Biochemist: The target is a DUF4158 domain-containing protein from Bacillaceae.

Target sequence: MKRNWNKEELMEFLTLLPNDIDLAMKNKTDVNCLGFAVLFKYFQYKAAFQNQKQDIPSVVLTYIAKQLRLSPDLFHPYSWGGKDKTYTRHRQQIRSIFRFRTLTKQDNERLKQWLNKQSILHMIQTI

Starting minibinder: MTLEELVEILDIDEVLKELQEKKDEVKQLNPLNPNDLEIIMQFNGWLVATYRAERELKKAKSKKERKKVLKKYVKEVKEIFK

Backbone model:
Amino acid sequence: MKRNWNKEELMEFLTLLPNDIDLAMKNKTDVNCLGFAVLFKYFQYKAAFQNQKQDIPSVVLTYIAKQLRLSPDLFHPYSWGGKDKTYTRHRQQIRSIFRFRTLTKQDNERLKQWLNKQSILHMIQTI
Amino acid sequence: MTLEELVEILDIDEVLKELQEKKDEVKQLNPLNPNDLEIIMQFNGWLVATYRAERELKKAKSKKERKKVLKKYVKEVKEIFK
Repeated sequence: MKRNWNKEELMEFLTLLPNDIDLAMKNKTDVNCLGFAVLFKYFQYKAAFQNQKQDIPSVVLTYIAKQLRLSPDLFHPYSWGGKDKTYTRHRQQIRSIFRFRTLTKQDNERLKQWLNKQSILHMIQTI
Repeated sequence: MTLEELVEILDIDEVLKELQEKKDEVKQLNPLNPNDLEIIMQFNGWLVATYRAERELKKAKSKKERKKVLKKYVKEVKEIFK
């Protein structure tokens, strides 16, 4: 079980994609959003689910929770076990989902300009 | 423009639609590049805040509660792009 994660490993393997956020945010509670995201990213990295909840290092939990703008403490009430309906549903959903993509520099410049042009962001920033 | 004025024109469903249209460009960024990571975190943070605002608006029972949700959302987005 990998316990030590340096900054580059967190960034490379545990950074959520917008589609990951879409999947997590289908959950109606923040607890389940965070639980799903942790399960999803760990499965993406290891191709396996962890048997014990405490096997998730706190630095991993904190990095994932930050991206959802949640406290990592919300992971505590997430039920971990084969008899739990939510945990079972999340694992089934995750097994059906898997994807990798290669990045390009051109998309970076276009997206940065799009962000700068959004009038709603400009209005928010001028308050 | 004041916060009250912005809250009156803010359309969460339209913001979410615009964010959804740009998702494919974000997923092609490299999180090991510091500039790309900043963009990823800002975009994803905005997307999360927008989803959370949408969920809270569906629960709101009054115009006062809706305004409170939208004011919280504006503050959160300002922090994300600070």

Structural biologist: None of these binders has been made or assayed; all structures and binding effects are predictions.

Biochemist: What do L32K and L47F do to the starting binder?

Structural biologist: Predicted binding is reduced. Originally, the binder's loop residue Leu32 rests against the target's Glu8, Met11 and Glu12, while Leu47 in helix 3 meets target Pro18 and Ile21. The mutant cannot be placed reliably, so the cause is unclear. The starting binder remains the parent, the best design so far.

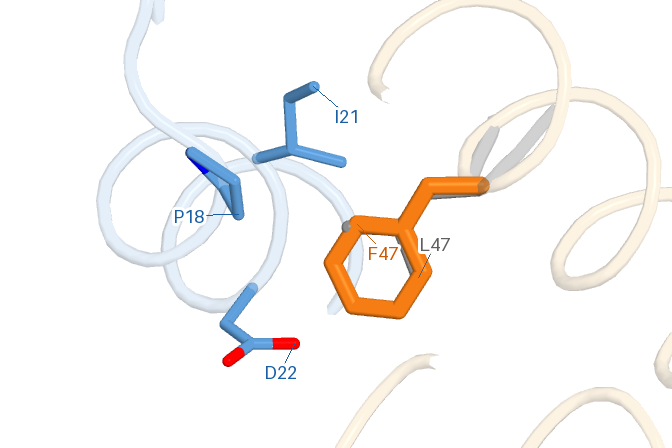
L47F beside target Pro18, Ile21 and Asp22, with the old side chain gray, the new one orange and target residues blue. Only one of the repeated predictions is pictured each time, with dashes for its possible hydrogen bonds; the text goes by what most predictions agree on, which may be fewer bonds.

Biochemist: What about I9K, Q28M and L37K, in helices 1, 2 and 3?

Structural biologist: Predicted affinity is far lower, with no dependable binding geometry. In the parent, Ile9 contacts target Met123, Gln28 grazes target Leu103 and Thr104, and Leu37 meets target Met11. Putting a charge beside Met11 may be costly, though no mutation is isolated.

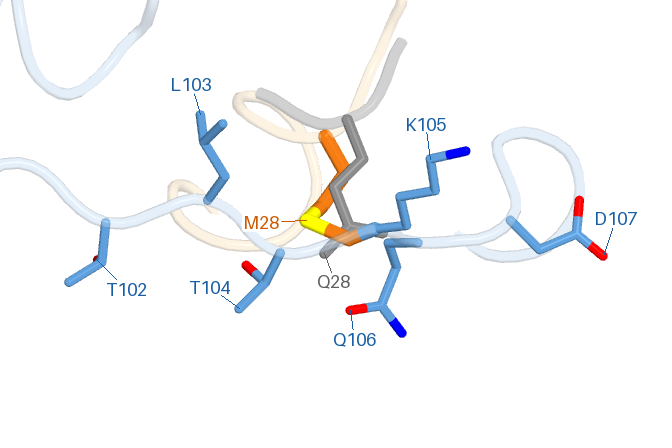
Q28M alongside the target stretch from Thr102 to Asp107.

Biochemist: And K27S together with L32K and L47F?

Structural biologist: The modelled interaction gets much stronger, making this the new parent. In binder helix 2, Lys27 lies against target Leu17, near the like charge of target Arg101; Ser27 instead hydrogen-bonds to the backbone and side chain of target Asn19. Binder Lys32 forms a salt bridge with target Glu12, and Phe47 adds target Asp22 to leucine's contacts. Since L32K and L47F by themselves reduce predicted binding, K27S makes the difference here, probably by trading repulsion for hydrogen bonds.

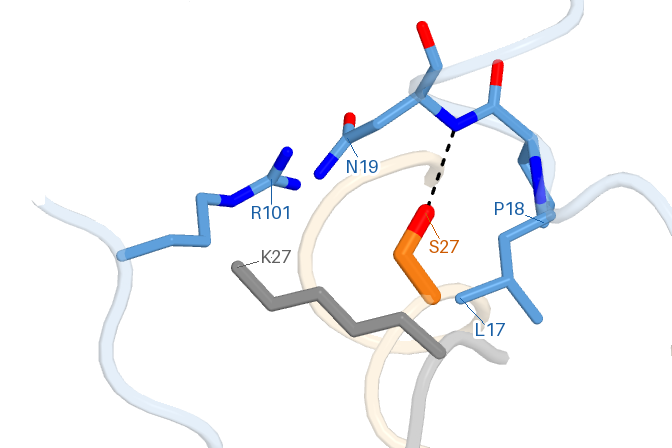
K27S among target Leu17, Pro18, Asn19 and Arg101.

Biochemist: How do K22Y and P31Y fare?

Structural biologist: Predicted binding is reduced. In helix 2, Tyr22 keeps lysine's contact with target Trp114 and adds Arg110. In the loop, Tyr31 keeps proline's contact with target Thr15 and reaches Met11 and Glu12, hydrogen-bonding to the latter's backbone. Losses elsewhere may outweigh these gains: binder Asp36 and Ile39 both lose interactions with target Asn108.

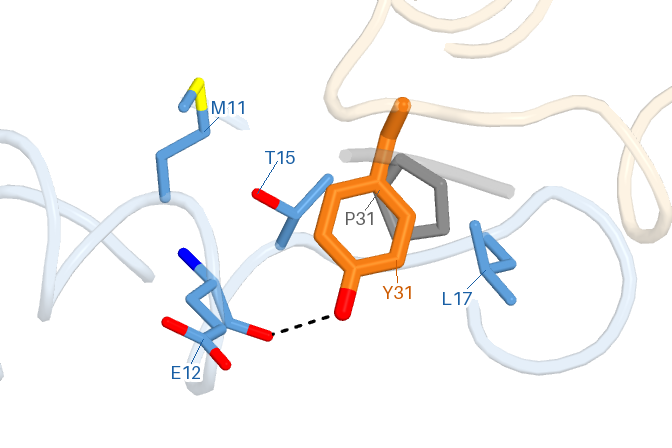
P31Y with target Met11, Glu12, Thr15 and Leu17.

Biochemist: What happens with E25K, K32P and W46Q?

Structural biologist: Predicted affinity is about the same, so the parent stays. Binder positions 25 and 32 lose their salt bridges to target Arg110 and Glu12. In helix 3, Trp46 covers the target's Trp114, Leu115, Gln118, Ile120 and Leu121, whereas glutamine only hydrogen-bonds to Gln118. The contacts don't explain why so much loss is tolerated.

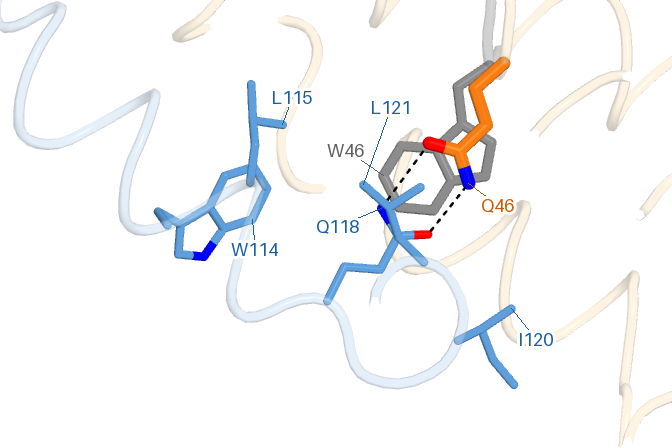
W46Q facing target Trp114, Leu115, Gln118, Ile120 and Leu121.

Biochemist: And L29T, R55E and V74F?

Structural biologist: The modelled interaction gets much weaker. The binder's loop residue Leu29 sits against target Asn108 and Leu111, while threonine only brushes target Leu17. In helix 3, Glu55 loses arginine's bonds to target Asp30 and the Lys28 backbone, and might repel that aspartate. In helix 4, Phe74 keeps valine's contact with target Ile124 and adds Ile127, apparently without compensating.

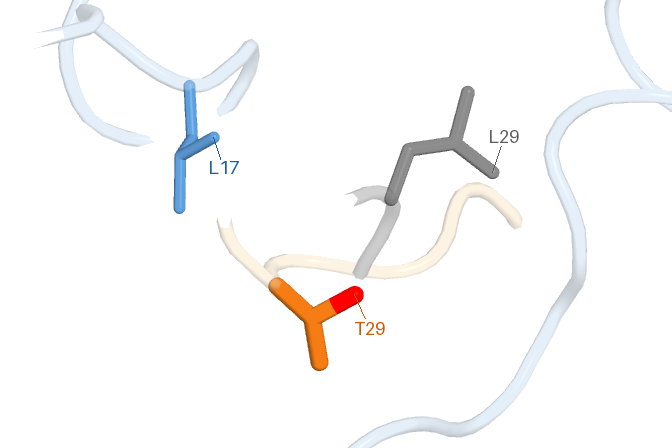
L29T near target Leu17, with the old binder superimposed on the new pose.

Biochemist: What about F47K, V48W and R52L, all in helix 3?

Structural biologist: Predicted binding is sharply reduced, and no trustworthy complex emerges. The parent's Phe47 and Val48 both touch target Ile21, while its Arg52 bonds to target Asp30 and the Leu68 backbone. Burying a charge, crowding the interface and removing polar bonds could each contribute.

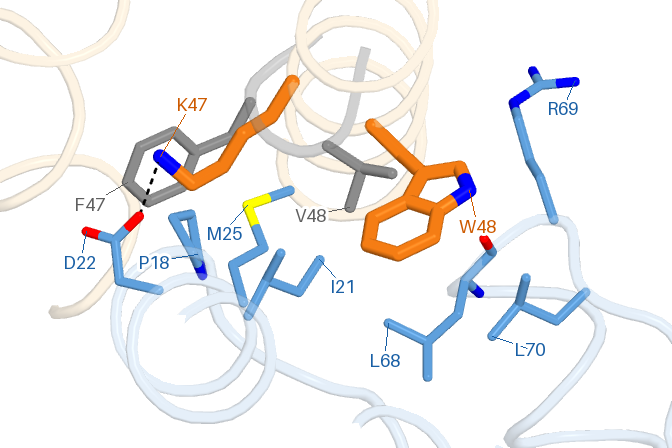
V48W and F47K amid target Pro18, Ile21, Asp22, Met25 and Leu68.

Biochemist: What comes of Q20F and F81G?

Structural biologist: Predicted affinity is higher, and both mutations carry forward. In helix 2, Phe20 leans on target Asp22 where glutamine offers a hydrogen bond. Near the binder's C-terminus, Gly81 gives up phenylalanine's contacts with target Leu115 and Leu121 and just skims Gln125. Binder Ile39 and Val15 now reach those leucines, so removing the ring may let the binder settle differently, although either mutation could be responsible.

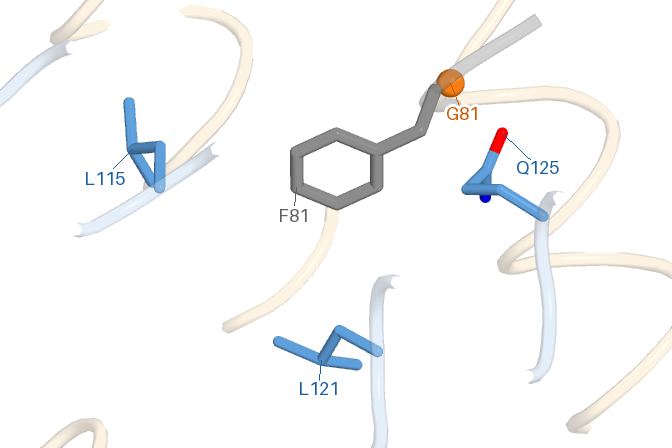
F81G near target Leu115, Leu121 and Gln125.

Biochemist: How about Q28K, V48I and I80V?

Structural biologist: Predicted binding is essentially unchanged, and the parent is kept. Binder Lys28 loses glutamine's hydrogen bonds to target Thr104. Ile48 retains valine's hydrophobic contacts with target Ile21 and Leu68, but not its contact with Arg69. The binder's loop position 80 also leaves that arginine, and its backbone bonds to target Gln125, perhaps offsetting some loss.

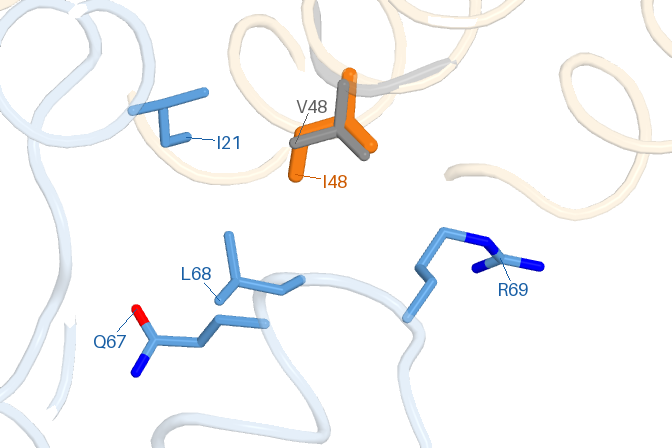
V48I with target Ile21, Gln67, Leu68 and Arg69.

Biochemist: And the design with L3W, Q28R and F43D?

Structural biologist: Its predicted affinity is much lower, and its placement is uncertain. In the parent, Leu3 of helix 1 hardly reaches target Ile127, Gln28 bonds to target Thr104, and Phe43 of helix 3 lies against target Pro18 and Trp114. Aspartate would suit those rings poorly, making F43D a plausible but unproven cause.

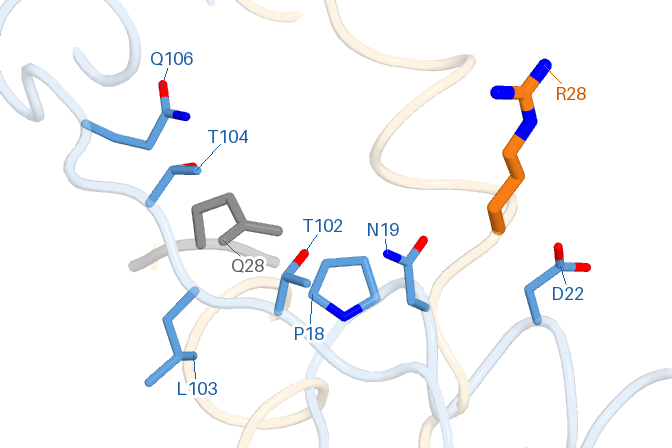
Q28R overlaid on the parent's pose, with target residues including Thr102, Leu103, Thr104 and Gln106.

Biochemist: What do F47S, R52K and R55L give?

Structural biologist: A far weaker modelled interaction, without a reliable pose. Serine probably cannot replace binder Phe47 against target Pro18, Ile21 and Asp22. The binder's Arg52 and Arg55 donate hydrogen bonds to the target backbone at Leu68 and Met25, respectively; lysine keeps the charge but changes the geometry, and leucine's side chain cannot donate at all.

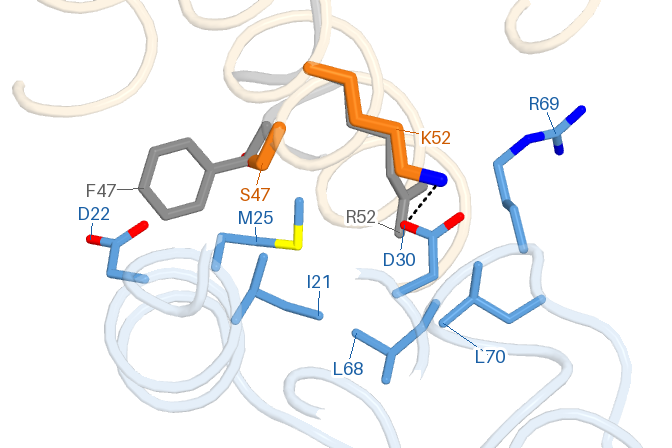
R52K and F47S with target Ile21, Asp22, Met25, Asp30 and Leu68.

Biochemist: What about W46L, R55M and I80D?

Structural biologist: Predicted affinity holds roughly level, so none is adopted. At binder position 46, leucine touches target Ile120 and Leu121 in place of tryptophan's Leu115 and Leu121. Binder Met55 loses the hydrogen bond to target Met25, while Asp80 turns a packing contact with target Arg69 into a salt bridge. These effects may cancel.

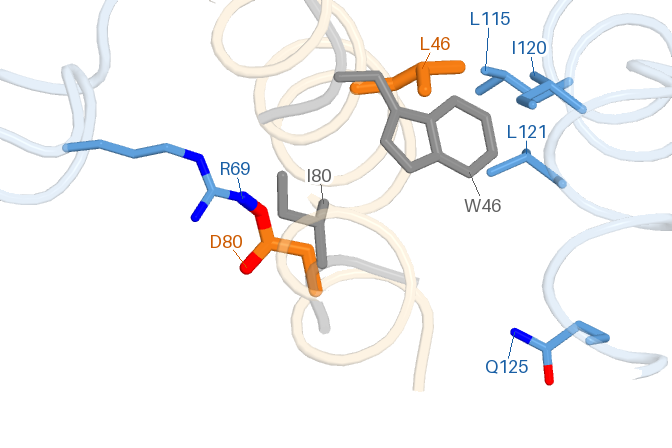
W46L and I80D with target Arg69, Leu115, Ile120, Leu121 and Gln125.

Biochemist: And A49P with E56K, both in helix 3?

Structural biologist: There is little change in predicted binding, and the parent stands. Neither position has a persistent target contact before or after, which may be why. Proline usually strains a helix, but no net penalty shows here.

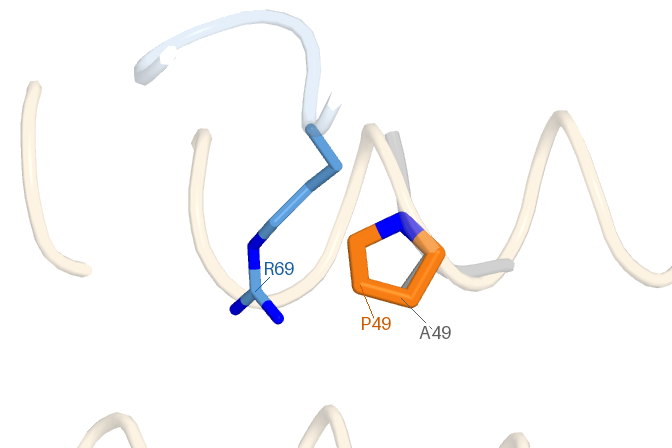
A49P shown with target Arg69.

Biochemist: What is the effect of K23R, V26I and F47M?

Structural biologist: The modelled interaction gets weaker. In binder helix 2, Arg23 keeps lysine's salt bridge to target Asp22 but loses its hydrogen bond to Asn19, and Ile26 keeps valine's contact with target Pro18 but not Leu111. Binder Met47 touches the same target residues as phenylalanine. Helix 2 may fit too closely to accept larger side chains, though swapping a rigid ring for flexible methionine could also matter.

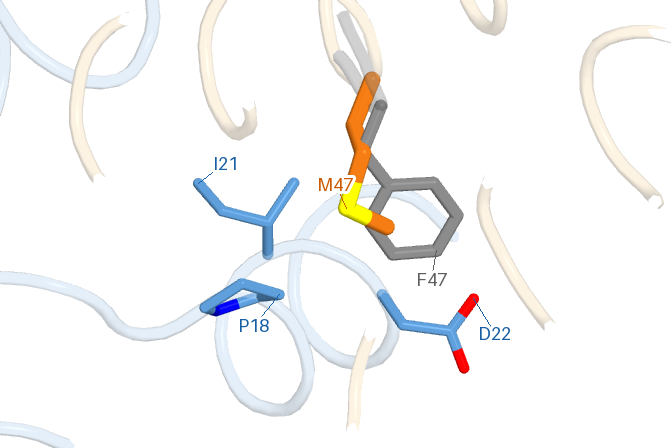
F47M beside target Pro18, Ile21 and Asp22.

Biochemist: How does the combination of I9K, D13K and A49P do?

Structural biologist: Predicted binding is improved, and this becomes the parent. Binder Lys9 loses isoleucine's faint contact with target Met123, position 13 in helix 2 stays off the interface, and Pro49 merely grazes target Arg69. That explains little. The benefit may be indirect, since binder Arg52 now meets target Met25 and the backbone of binder Glu76 bonds to target Arg69.

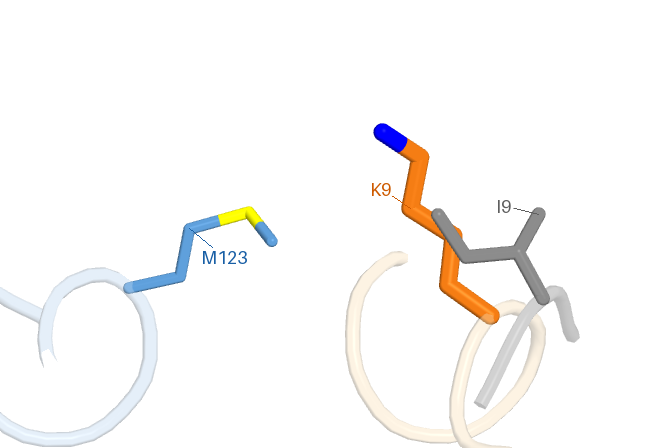
I9K shown with target Met123.

Biochemist: What if F20Q, P49A and G81F restore three starting residues?

Structural biologist: Predicted affinity is lower. Binder Gln20 regains its hydrogen bond to target Asp22, and Phe81 returns to target Leu115 and Leu121. Binder Ala49 no longer brushes target Arg69, and the backbone bond from binder Glu76 to that arginine disappears. The restored contacts look favorable, so they don't explain the drop, and it cannot be assigned to any one reversal.

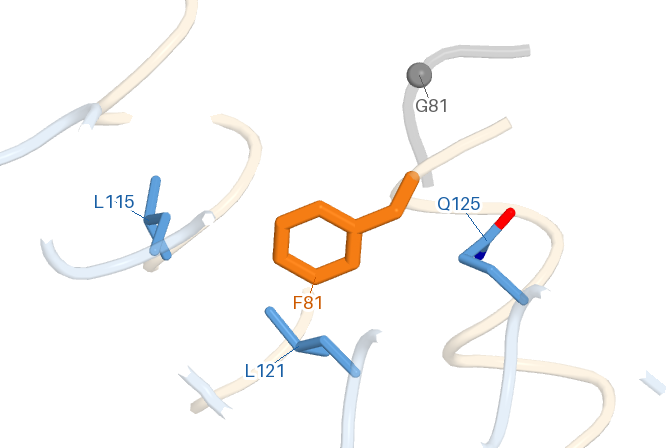
G81F near target Leu115, Leu121 and Gln125, with the old binder superimposed on the new pose.

Biochemist: And E25W, S27Y and I80H?

Structural biologist: Predicted binding is greatly reduced, and the binder has no well-defined position. The parent's Glu25 forms a salt bridge with target Arg110, which tryptophan cannot do. Its small Ser27 bonds closely to target Asn19, where tyrosine is probably too long to do the same. Binder Ile80 has only glancing contacts to lose, so the two helix 2 mutations seem the likelier causes.

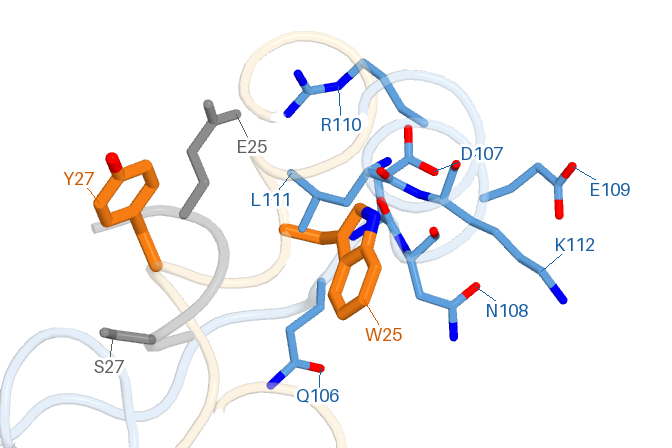
S27Y and E25W overlaid on the parent's pose, with the target stretch from Gln106 to Lys112.

Biochemist: How do Q42Y and R52L compare with the parent?

Structural biologist: They make the modelled interaction far weaker. In helix 3, Tyr42 rests on target Leu115 just as glutamine does. Binder Leu52 still meets target Met25 and adds Arg69, but cannot make arginine's hydrogen bond to the target's Leu68 backbone. The hydrogen bonds from binder Arg55 and Glu76 also vanish, suggesting that Arg52 supports a polar network, although Q42Y may share the blame.

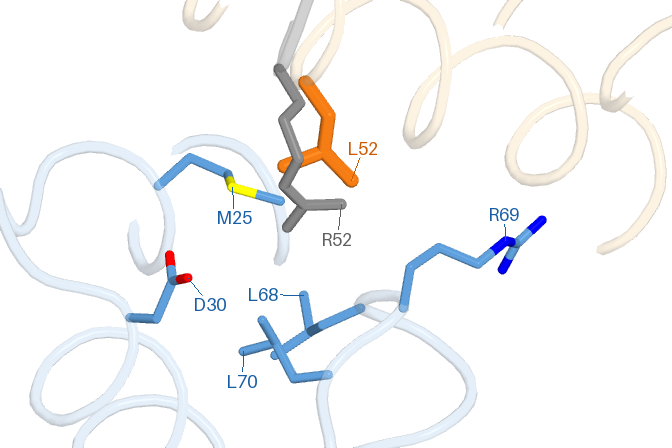
R52L among target Met25, Asp30, Leu68, Arg69 and Leu70.

Biochemist: What about K23N, V26H and D36E?

Structural biologist: Predicted affinity is much lower, with no credible docking arrangement. Asparagine cannot keep binder Lys23's salt bridge to target Asp22. Histidine puts a polar ring where binder Val26 fits against target Pro18 and Leu111. In helix 3, glutamate may overshoot Asp36's hydrogen bond to target Asn108. Any of these could contribute.

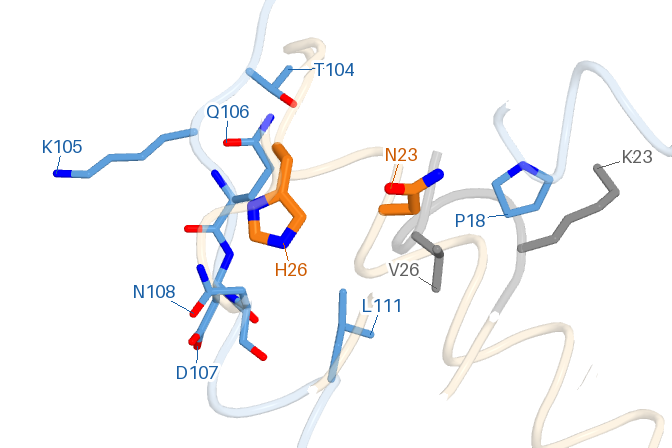
K23N and V26H overlaid on the parent's pose, with target residues including Pro18, Gln106, Asn108 and Leu111.

Biochemist: Which design comes out best overall?

Structural biologist: The one carrying I9K, D13K, Q20F, K27S, L32K, L47F, A49P and F81G. Its predicted binding is greatly improved over the start, and its interface is modelled with confidence.

Final sequence: MTLEELVEKLDIKEVLKELFEKKDEVSQLNPKNPNDLEIIMQFNGWFVPTYRAERELKKAKSKKERKKVLKKYVKEVKEIGK

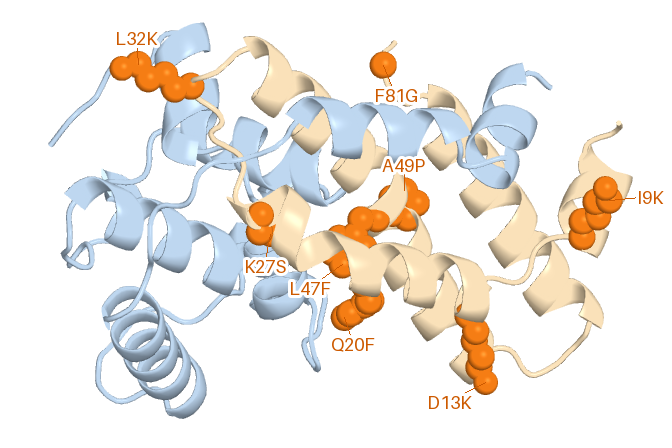
The whole final complex, with the target pale blue, the binder pale orange and side chains that differ from the start as orange spheres.

Biochemist: So what does this target want from a binder?

Structural biologist: The predictions favor a hydrophobic center built from helices 2 and 3 and the loop between them. Binder Val26, Leu29, Phe43, Phe47 and Val48 together cover target Pro18, Ile21, Leu68, Leu111 and Trp114. Around that center, they favor polar side chains of the right reach: a small hydrogen-bonding Ser27 for target Asn19, Lys23 for target Asn19 and Asp22, and Arg52 for the target's Leu68 backbone. Ser27 has the clearest support; the others are inferred from contacts and combined mutations.

Binder Phe20 with Gly81 is also favored, as is the set of Lys9, Lys13 and Pro49, while positions 46 and 80 tolerate quite different side chains. The predictions argue against charged or small polar residues in the hydrophobic center, bulky rings at binder positions 26, 27 and 48, and replacing Arg52, which accompanies a large loss of predicted affinity every time.